Interviewer: The target is an archaeal ribosomal protein eL8/eL30/eS12/Gadd45 domain-containing protein.

Target sequence: MPEASQLAKILKDSMKGGKYLLGAKEVVSGMKGSRVILCTKSLPPRLGARVRSEAQRQEVPVVDLKATSSELARMLGRPFRVSVIALRSLGENELKQLQR

Starting minibinder: GEEKEIEKIIDFVEDNKEDFDKQYGKLSELSEKEKIDVIKEIFKDSKDFKKLSSTQKKEKGFIAIGEYNKRKEKEKKQ

The predicted pose of the binder on its target:
Amino acid sequence: MPEASQLAKILKDSMKGGKYLLGAKEVVSGMKGSRVILCTKSLPPRLGARVRSEAQRQEVPVVDLKATSSELARMLGRPFRVSVIALRSLGENELKQLQR
Amino acid sequence: GEEKEIEKIIDFVEDNKEDFDKQYGKLSELSEKEKIDVIKEIFKDSKDFKKLSSTQKKEKGFIAIGEYNKRKEKEKKQ
């Protein structure tokens, strides 16, 4: 798992084109075509189960972040907590870095 | 359509009321009409807004309603 500053760079770069989803509901309903799902450690277990079930069906890898939803929100400059992110645009090297 | 999208944005703001109240003042101070009108203004004023993803619309709508509420609360204290 990359350090916080490197994680932030990967996320901000991949999100520039608008090819991402934020939040468990949005991620579950729109997961098709995603390169990776990132789950915070503060993701409630029931929502986490829904996200993982859909990820299995869509064959999208899931990465567990050590960050809380509040920490992720601050990292991304969002004024609301972010518990789950789907990235639709991500390079293969960056994907491997997230999965380490 | 637009009405359904506005409804989804407002639902997102309500789902995140705790985060909203912390930064922008009480969401309960805003009428449903005020929330709808703020978002309609964005649709009218921004060609790019219509092209945004559902997620991006929710993000921008949250901030816009929040900034509106901050201005409203500031005016009440004058």
């Amino acid at each position: 798992m990359p350090e916080a500053s490197q994680l932030a760079k990967i996320l901000k770069d991949s999100m520039k084109g608008g090819k991402y989803l934020l939040g468990a509901k949005e991620v579950v309903s729109g997961m098709k075509g995603s390169r990776v799902i990132l789950c915070t450690k503060s993701l409630p277990p029931r929502l986490g189960a829904r996200v993982r079930s859909e990820a299995q069906r869509q064959e999208v890898p899931v990465v567990d972040l050590k960050a809380t939803s509040s920490e992720l929100a601050r990292m991304l400059g969002r004024p609301f907590r972010v518990s789950v992110i789907a990235l639709r645009s991500l390079g293969e090297n960056e994907l491997k870095q997230l999965q380490r | 359509g637009e009405e359904k999208e506005i409804e989804k944005i407002i639902d997102f703001v309500e789902d995140n009321k705790e985060d909203f109240d912390k930064q922008y003042g009480k969401l309960s101070e805003l009428s449903e009409k005020e929330k709808i009108d703020v978002i309609k203004e964005i649709f009218k004023d921004s060609k790019d807004f219509k092209k945004l993803s559902s997620t991006q619309k929710k993000e921008k709508g949250f901030i816009a309603i929040g900034e509106y509420n901050k201005r409203k609360e500031k005016e009440k204290k004058q």

Designer: All structures and binding outcomes here are computed, and none has been tested experimentally.

Interviewer: What does p.Asp19Phe in the binder do to target engagement?

Designer: It probably weakens it greatly. Asp19, in helix 1, packs against target Phe80 and Arg81, and holds Arg81 by both a salt bridge and a backbone hydrogen bond. Phenylalanine can make neither bond, which may be why no reliable complex emerges.

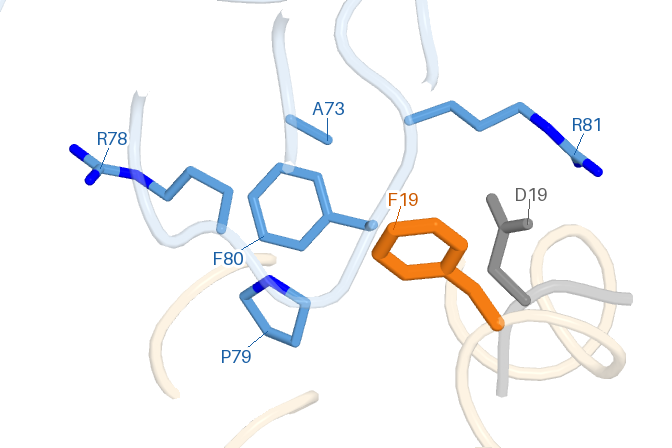
The p.Asp19Phe change near target Phe80 and Arg81, with the old side chain gray, the new one orange and target residues blue. These views use one predicted model apiece and draw its polar contacts as dashes; a bond that most other predictions lack is treated as absent in the text.

Interviewer: Do p.Thr55Ser, p.Ile63Leu and p.Glu75Lys together strengthen or weaken the complex?

Designer: They weaken it in the model. In helix 3, Thr55 lies against target Tyr20, Leu21 and Leu22; serine, a methyl group smaller, trades that packing for a hydrogen bond to Leu22's backbone. Leu63 still meets target Pro79, but binder Tyr24 no longer does. Position 75 makes no lasting contact. Reduced packing is a plausible cause.

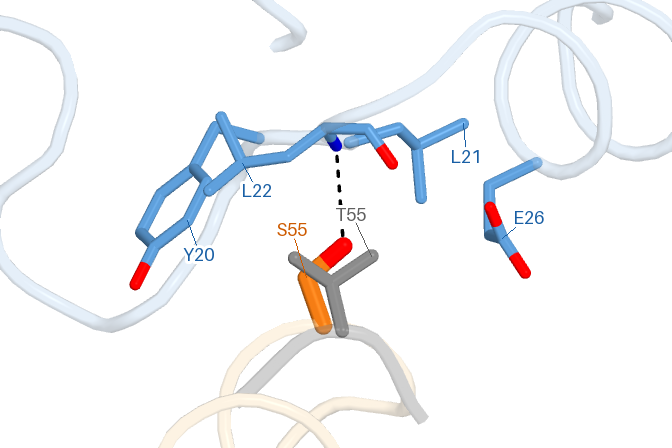
The p.Thr55Ser change beside target Tyr20, Leu21 and Leu22.

Interviewer: Is the p.Ile42Leu variant a stronger binder than the baseline?

Designer: No, it is predicted to be about equivalent. Neither side chain at this helix 2 position has steady contact with the target. The starting design remains the baseline.

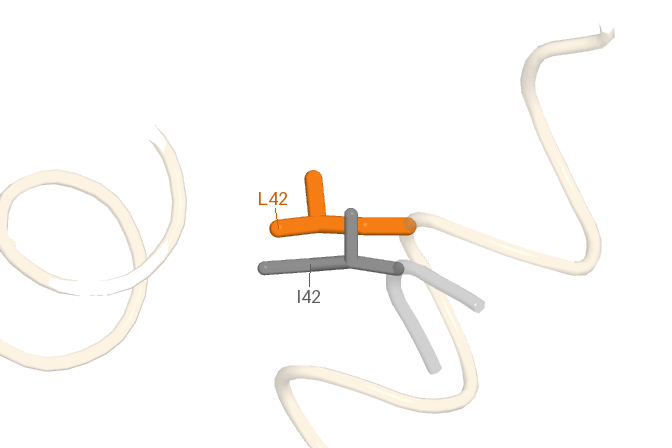
The p.Ile42Leu change, with no target residue close enough to show.

Interviewer: Should I expect p.Phe62Leu to leave binding intact or alter it?

Designer: Expect it to alter binding for the worse. Binder Phe62, in helix 3, covers both target Pro79 and Phe80, while leucine reaches only Phe80. The broad aromatic ring seems better suited to spanning this nonpolar patch.

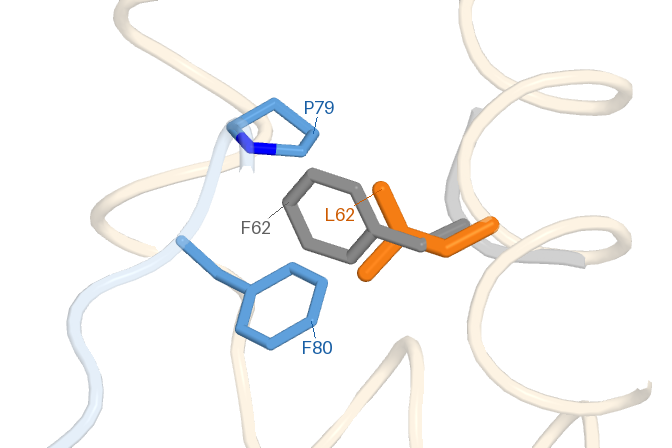
The p.Phe62Leu change beside target Pro79 and Phe80.

Interviewer: What is the consequence of combining p.Phe12Met, p.Lys58Arg and p.Glu59Asp?

Designer: Probably much weaker engagement, with no dependable binding position. In the baseline, Phe12 rests on target Phe80 and Lys58 pairs with target Glu26. Glu59 hydrogen-bonds to target Tyr20, forms a salt bridge with Arg78, and packs against Tyr20, Leu22 and Phe80. The shorter aspartate may not reach all these partners, though any of the changes could contribute.

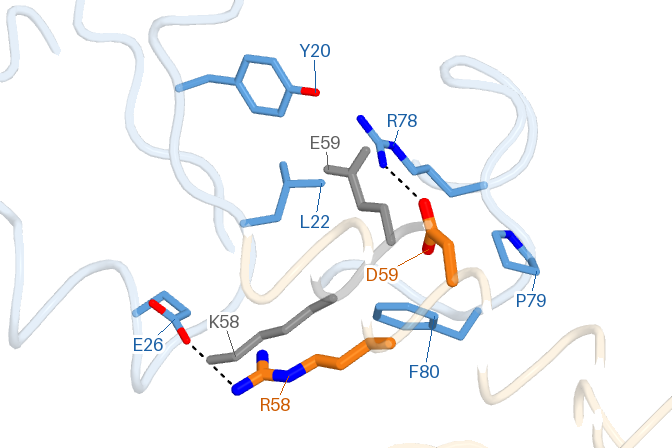
The p.Glu59Asp and p.Lys58Arg changes near target Tyr20, Glu26 and Arg78.

Interviewer: Do p.Gln23Arg and p.Gln56Glu strengthen or weaken the complex?

Designer: They are predicted to strengthen it, and this variant becomes the baseline. In helix 1, Arg23 keeps glutamine's packing on target Pro79 but loses its hydrogen bond to that backbone. In helix 3, residue 56 moves from target Tyr20 to Gly18. These contacts don't explain the gain, and neither change can be credited alone.

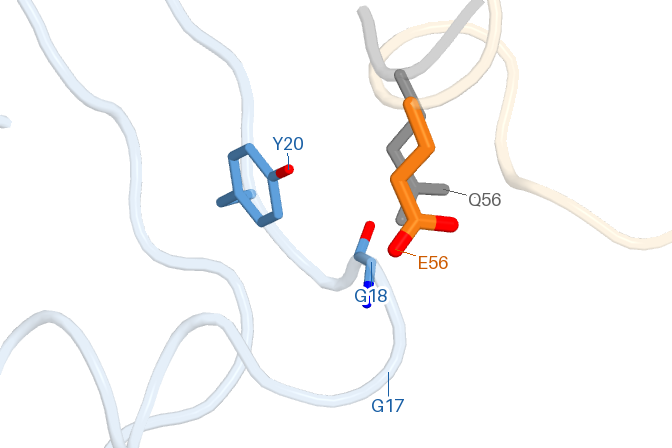
The p.Gln56Glu change near target Gly18 and Tyr20.

Interviewer: Does p.Glu56Arg give a stronger binder than that baseline?

Designer: No, a far weaker one by prediction, with no convincing placement on the target. Binder Glu56 sits against target Gly18. Arginine is longer and reverses the charge, so it may be crowded or repelled by nearby basic target residues.

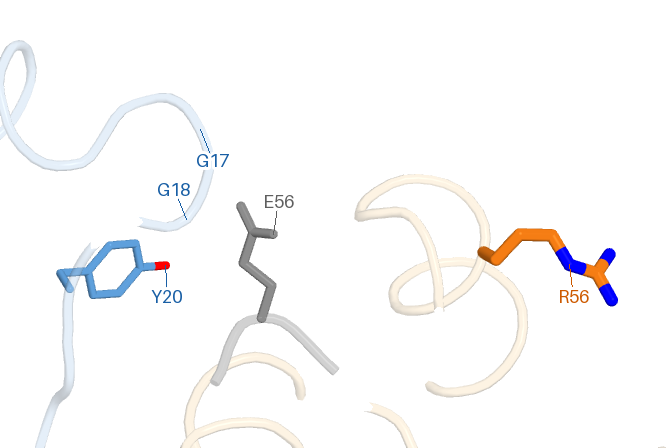
The p.Glu56Arg change overlaid on the baseline pose, near target Gly18 and Tyr20.

Interviewer: Should I expect p.Asn16Phe with p.Ile63Ser to preserve binding or alter it?

Designer: Expect it to become much worse. Phe16 in helix 1 touches target Phe80, as asparagine does, but Ser63 loses isoleucine's contact with target Pro79, and the binder shifts position. A small polar side chain may cover proline poorly, or the added ring may displace the binder.

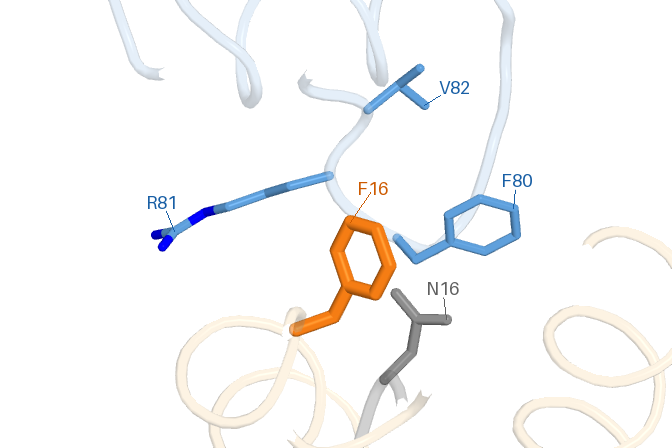
The p.Asn16Phe change beside target Phe80 and Arg81.

Interviewer: What do you predict for engagement with p.Lys58Ile?

Designer: Probably stronger engagement, so it joins the baseline. Binder Lys58 by now only grazes target Glu26, whereas isoleucine packs against it, although binder Asn16 loses contact with target Phe80. A compact nonpolar side chain against glutamate's carbon stem may be worth more than a flexible lysine that hardly pairs with it.

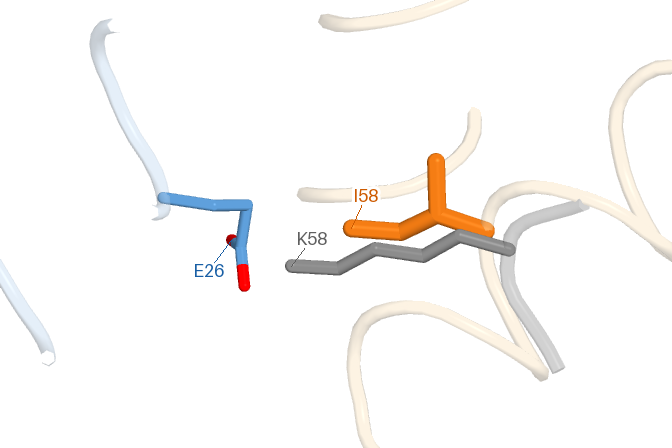
The p.Lys58Ile change beside target Glu26.

Interviewer: Do p.Gly1Ser, p.Glu5Asp and p.Glu56Gln strengthen or weaken the complex?

Designer: They strengthen the modeled complex, and all are carried forward. Binder positions 1 and 5 have no steady target contact, and the restored Gln56 only brushes target Gly18 and Tyr20. Elsewhere, target Glu26 gains a salt bridge from binder Lys8 and a hydrogen bond from binder Thr55's backbone, while binder Glu59 leaves target Leu22. The new bonds may explain the gain, but which change brings them about is unclear.

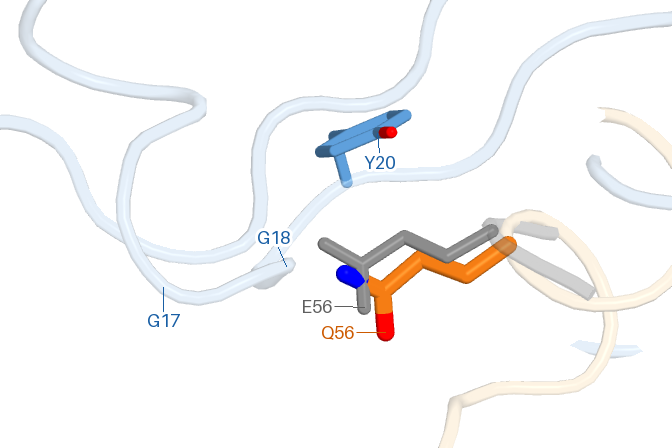
The p.Glu56Gln change near target Gly18 and Tyr20.

Interviewer: Is the variant with p.Arg23Asp and p.Ser53Leu a stronger binder than the baseline?

Designer: No, it is predicted to be far weaker and has no reliable bound arrangement. Binder Arg23 lies on target Pro79, and the short, charged aspartate may replace it poorly. Ser53, in a binder loop, just reaches target Gly18, where leucine could be too bulky.

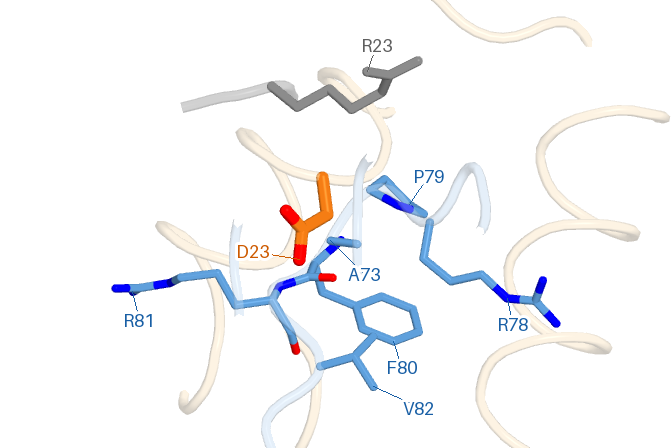
The p.Arg23Asp change overlaid on the baseline pose, near target Pro79 and Phe80.

Interviewer: Should I expect p.Arg23Gln, p.Thr55Ser and p.Gln56Lys to leave binding intact or alter it?

Designer: Expect a large turn for the worse. Gln23 hardly reaches target Pro79. Ser55 keeps target Leu21 and bonds to Leu22's backbone, but loses threonine's packing on Tyr20 and Leu22 and its hydrogen bonds to Glu26. Binder Lys8 also loses its bridge to Glu26. Lys56 puts a positive charge near target Arg78, a likely repulsion that would fit the Arg56 result too.

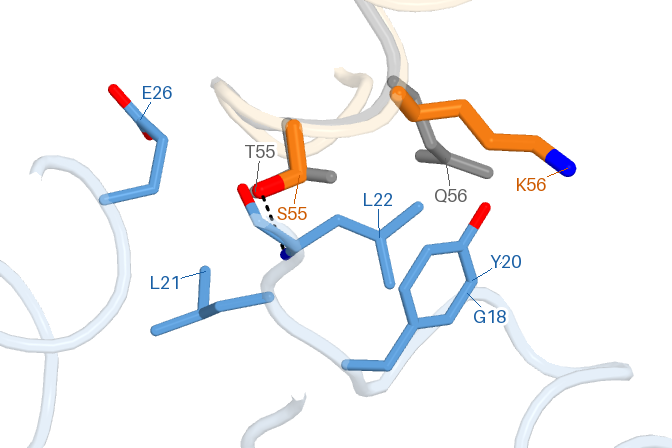
The p.Thr55Ser and p.Gln56Lys changes near target Tyr20, Leu22 and Glu26.

Interviewer: How do p.Phe12Tyr, p.Asp15Asn and p.Thr55Glu affect engagement?

Designer: They probably weaken it sharply, and the model finds no trustworthy complex. Tyr12 adds a hydroxyl to the ring that meets target Phe80. Asn15, in helix 1, lacks the charge for aspartate's salt bridge with target Lys25. Glu55 puts an acid where threonine bonds to the acidic target Glu26. Each could hurt.

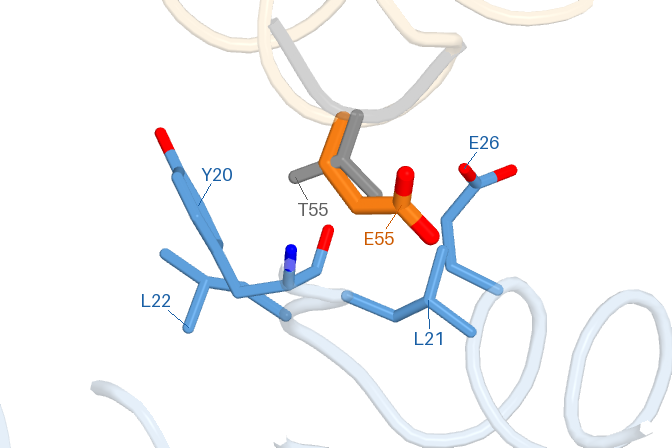
The p.Thr55Glu change overlaid on the baseline pose, near target Leu22 and Glu26.

Interviewer: Do p.Phe12Trp, p.Tyr24Asn and p.Glu59Tyr strengthen or weaken the complex?

Designer: They weaken it greatly in the prediction, leaving its arrangement uncertain. Trp12 needs more room beside target Phe80, Asn24 removes the helix 1 ring lying on target Pro79, and Tyr59 cannot form glutamate's salt bridge with target Arg78. Their separate effects are unknown.

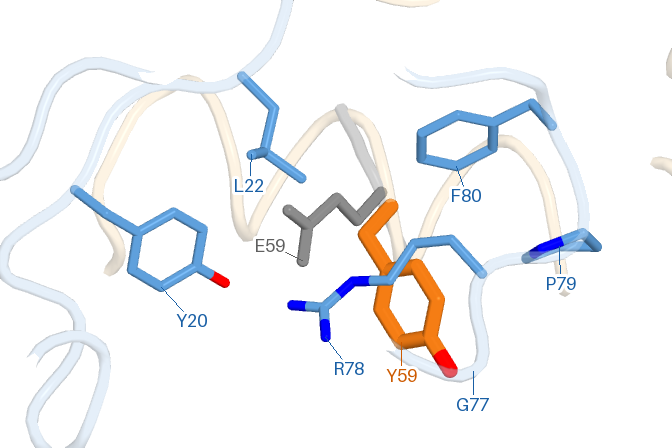
The p.Glu59Tyr change overlaid on the baseline pose, near target Tyr20 and Arg78.

Interviewer: Is the p.Asp19Tyr variant a stronger binder than the baseline?

Designer: No, it is computed to be much weaker. Tyrosine hydrogen-bonds to target Ser70 and still touches Arg81, but gives up aspartate's Phe80 contact and both bonds to Arg81. Binder Glu18 loses its salt bridge to Arg81 as well. Together with Phe19, this suggests that a ring cannot substitute for the small acid.

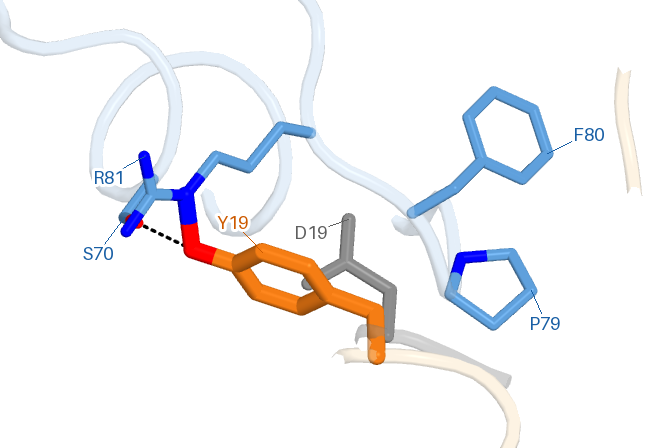
The p.Asp19Tyr change near target Ser70, Phe80 and Arg81.

Interviewer: Should I expect p.Phe12Ile, p.Asp19Tyr and p.Ile63Met to preserve binding or alter it?

Designer: Expect far worse binding, with no credible docking position. Ile12 removes the ring against target Phe80, and Met63 puts a more flexible chain where isoleucine meets target Pro79. Tyr19 is already damaging alone, so this says little about the other two.

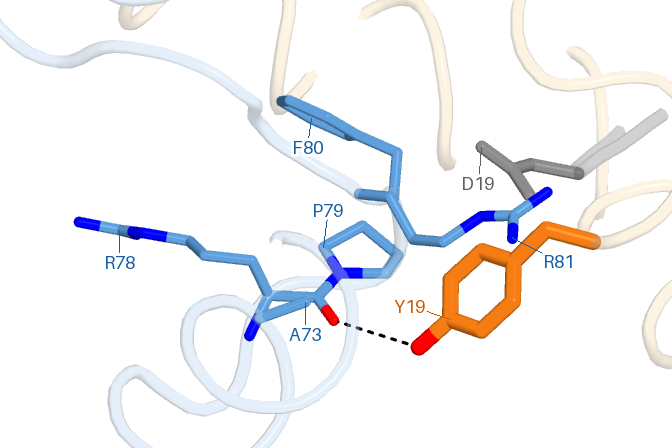
The p.Asp19Tyr change near target Pro79, Phe80 and Arg81.

Interviewer: Which design is best overall?

Designer: The one carrying p.Gly1Ser, p.Glu5Asp, p.Gln23Arg and p.Lys58Ile, with position 56 back at glutamine. It is predicted to bind far better than the start, through a confidently modeled interface.

Final sequence: SEEKDIEKIIDFVEDNKEDFDKRYGKLSELSEKEKIDVIKEIFKDSKDFKKLSSTQKIEKGFIAIGEYNKRKEKEKKQ

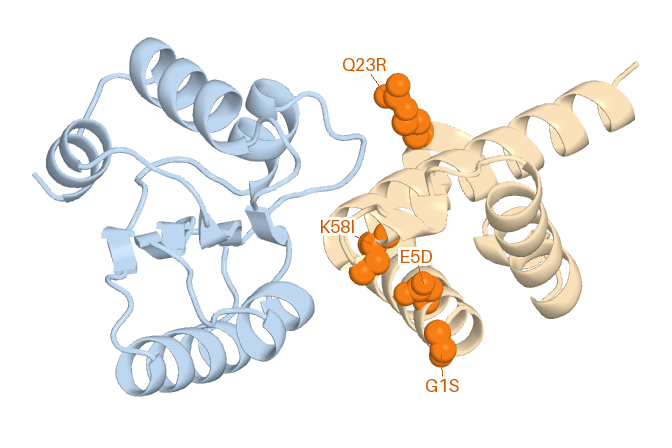
The whole final complex, with the target pale blue, the binder pale orange and side chains that differ from the start as orange spheres.

Interviewer: What does this target want from a binder?

Designer: The predictions favor helices 1 and 3 covering the target's Pro79–Phe80 loop with rings and long carbon chains: binder Phe12, Arg23, Tyr24, Phe62 and Ile63. Of these, only Phe62 is supported by a single-change variant.

Around that patch, they favor acids facing the target's basic residues: binder Asp19 and Glu18 for Arg81, Asp15 for Lys25, and Glu59 for Arg78 and nearby Tyr20. Binder Thr55 suits the target strand from Tyr20 to Leu22, and joins Ser54, Lys8 and the nonpolar Ile58 around target Glu26.

In the binder, they argue against aromatic rings at 19, a positive charge at 56, and leucine in place of the ring at 62. Less certainly, since the evidence comes from combined changes, they also disfavor replacing Thr55 or Glu59.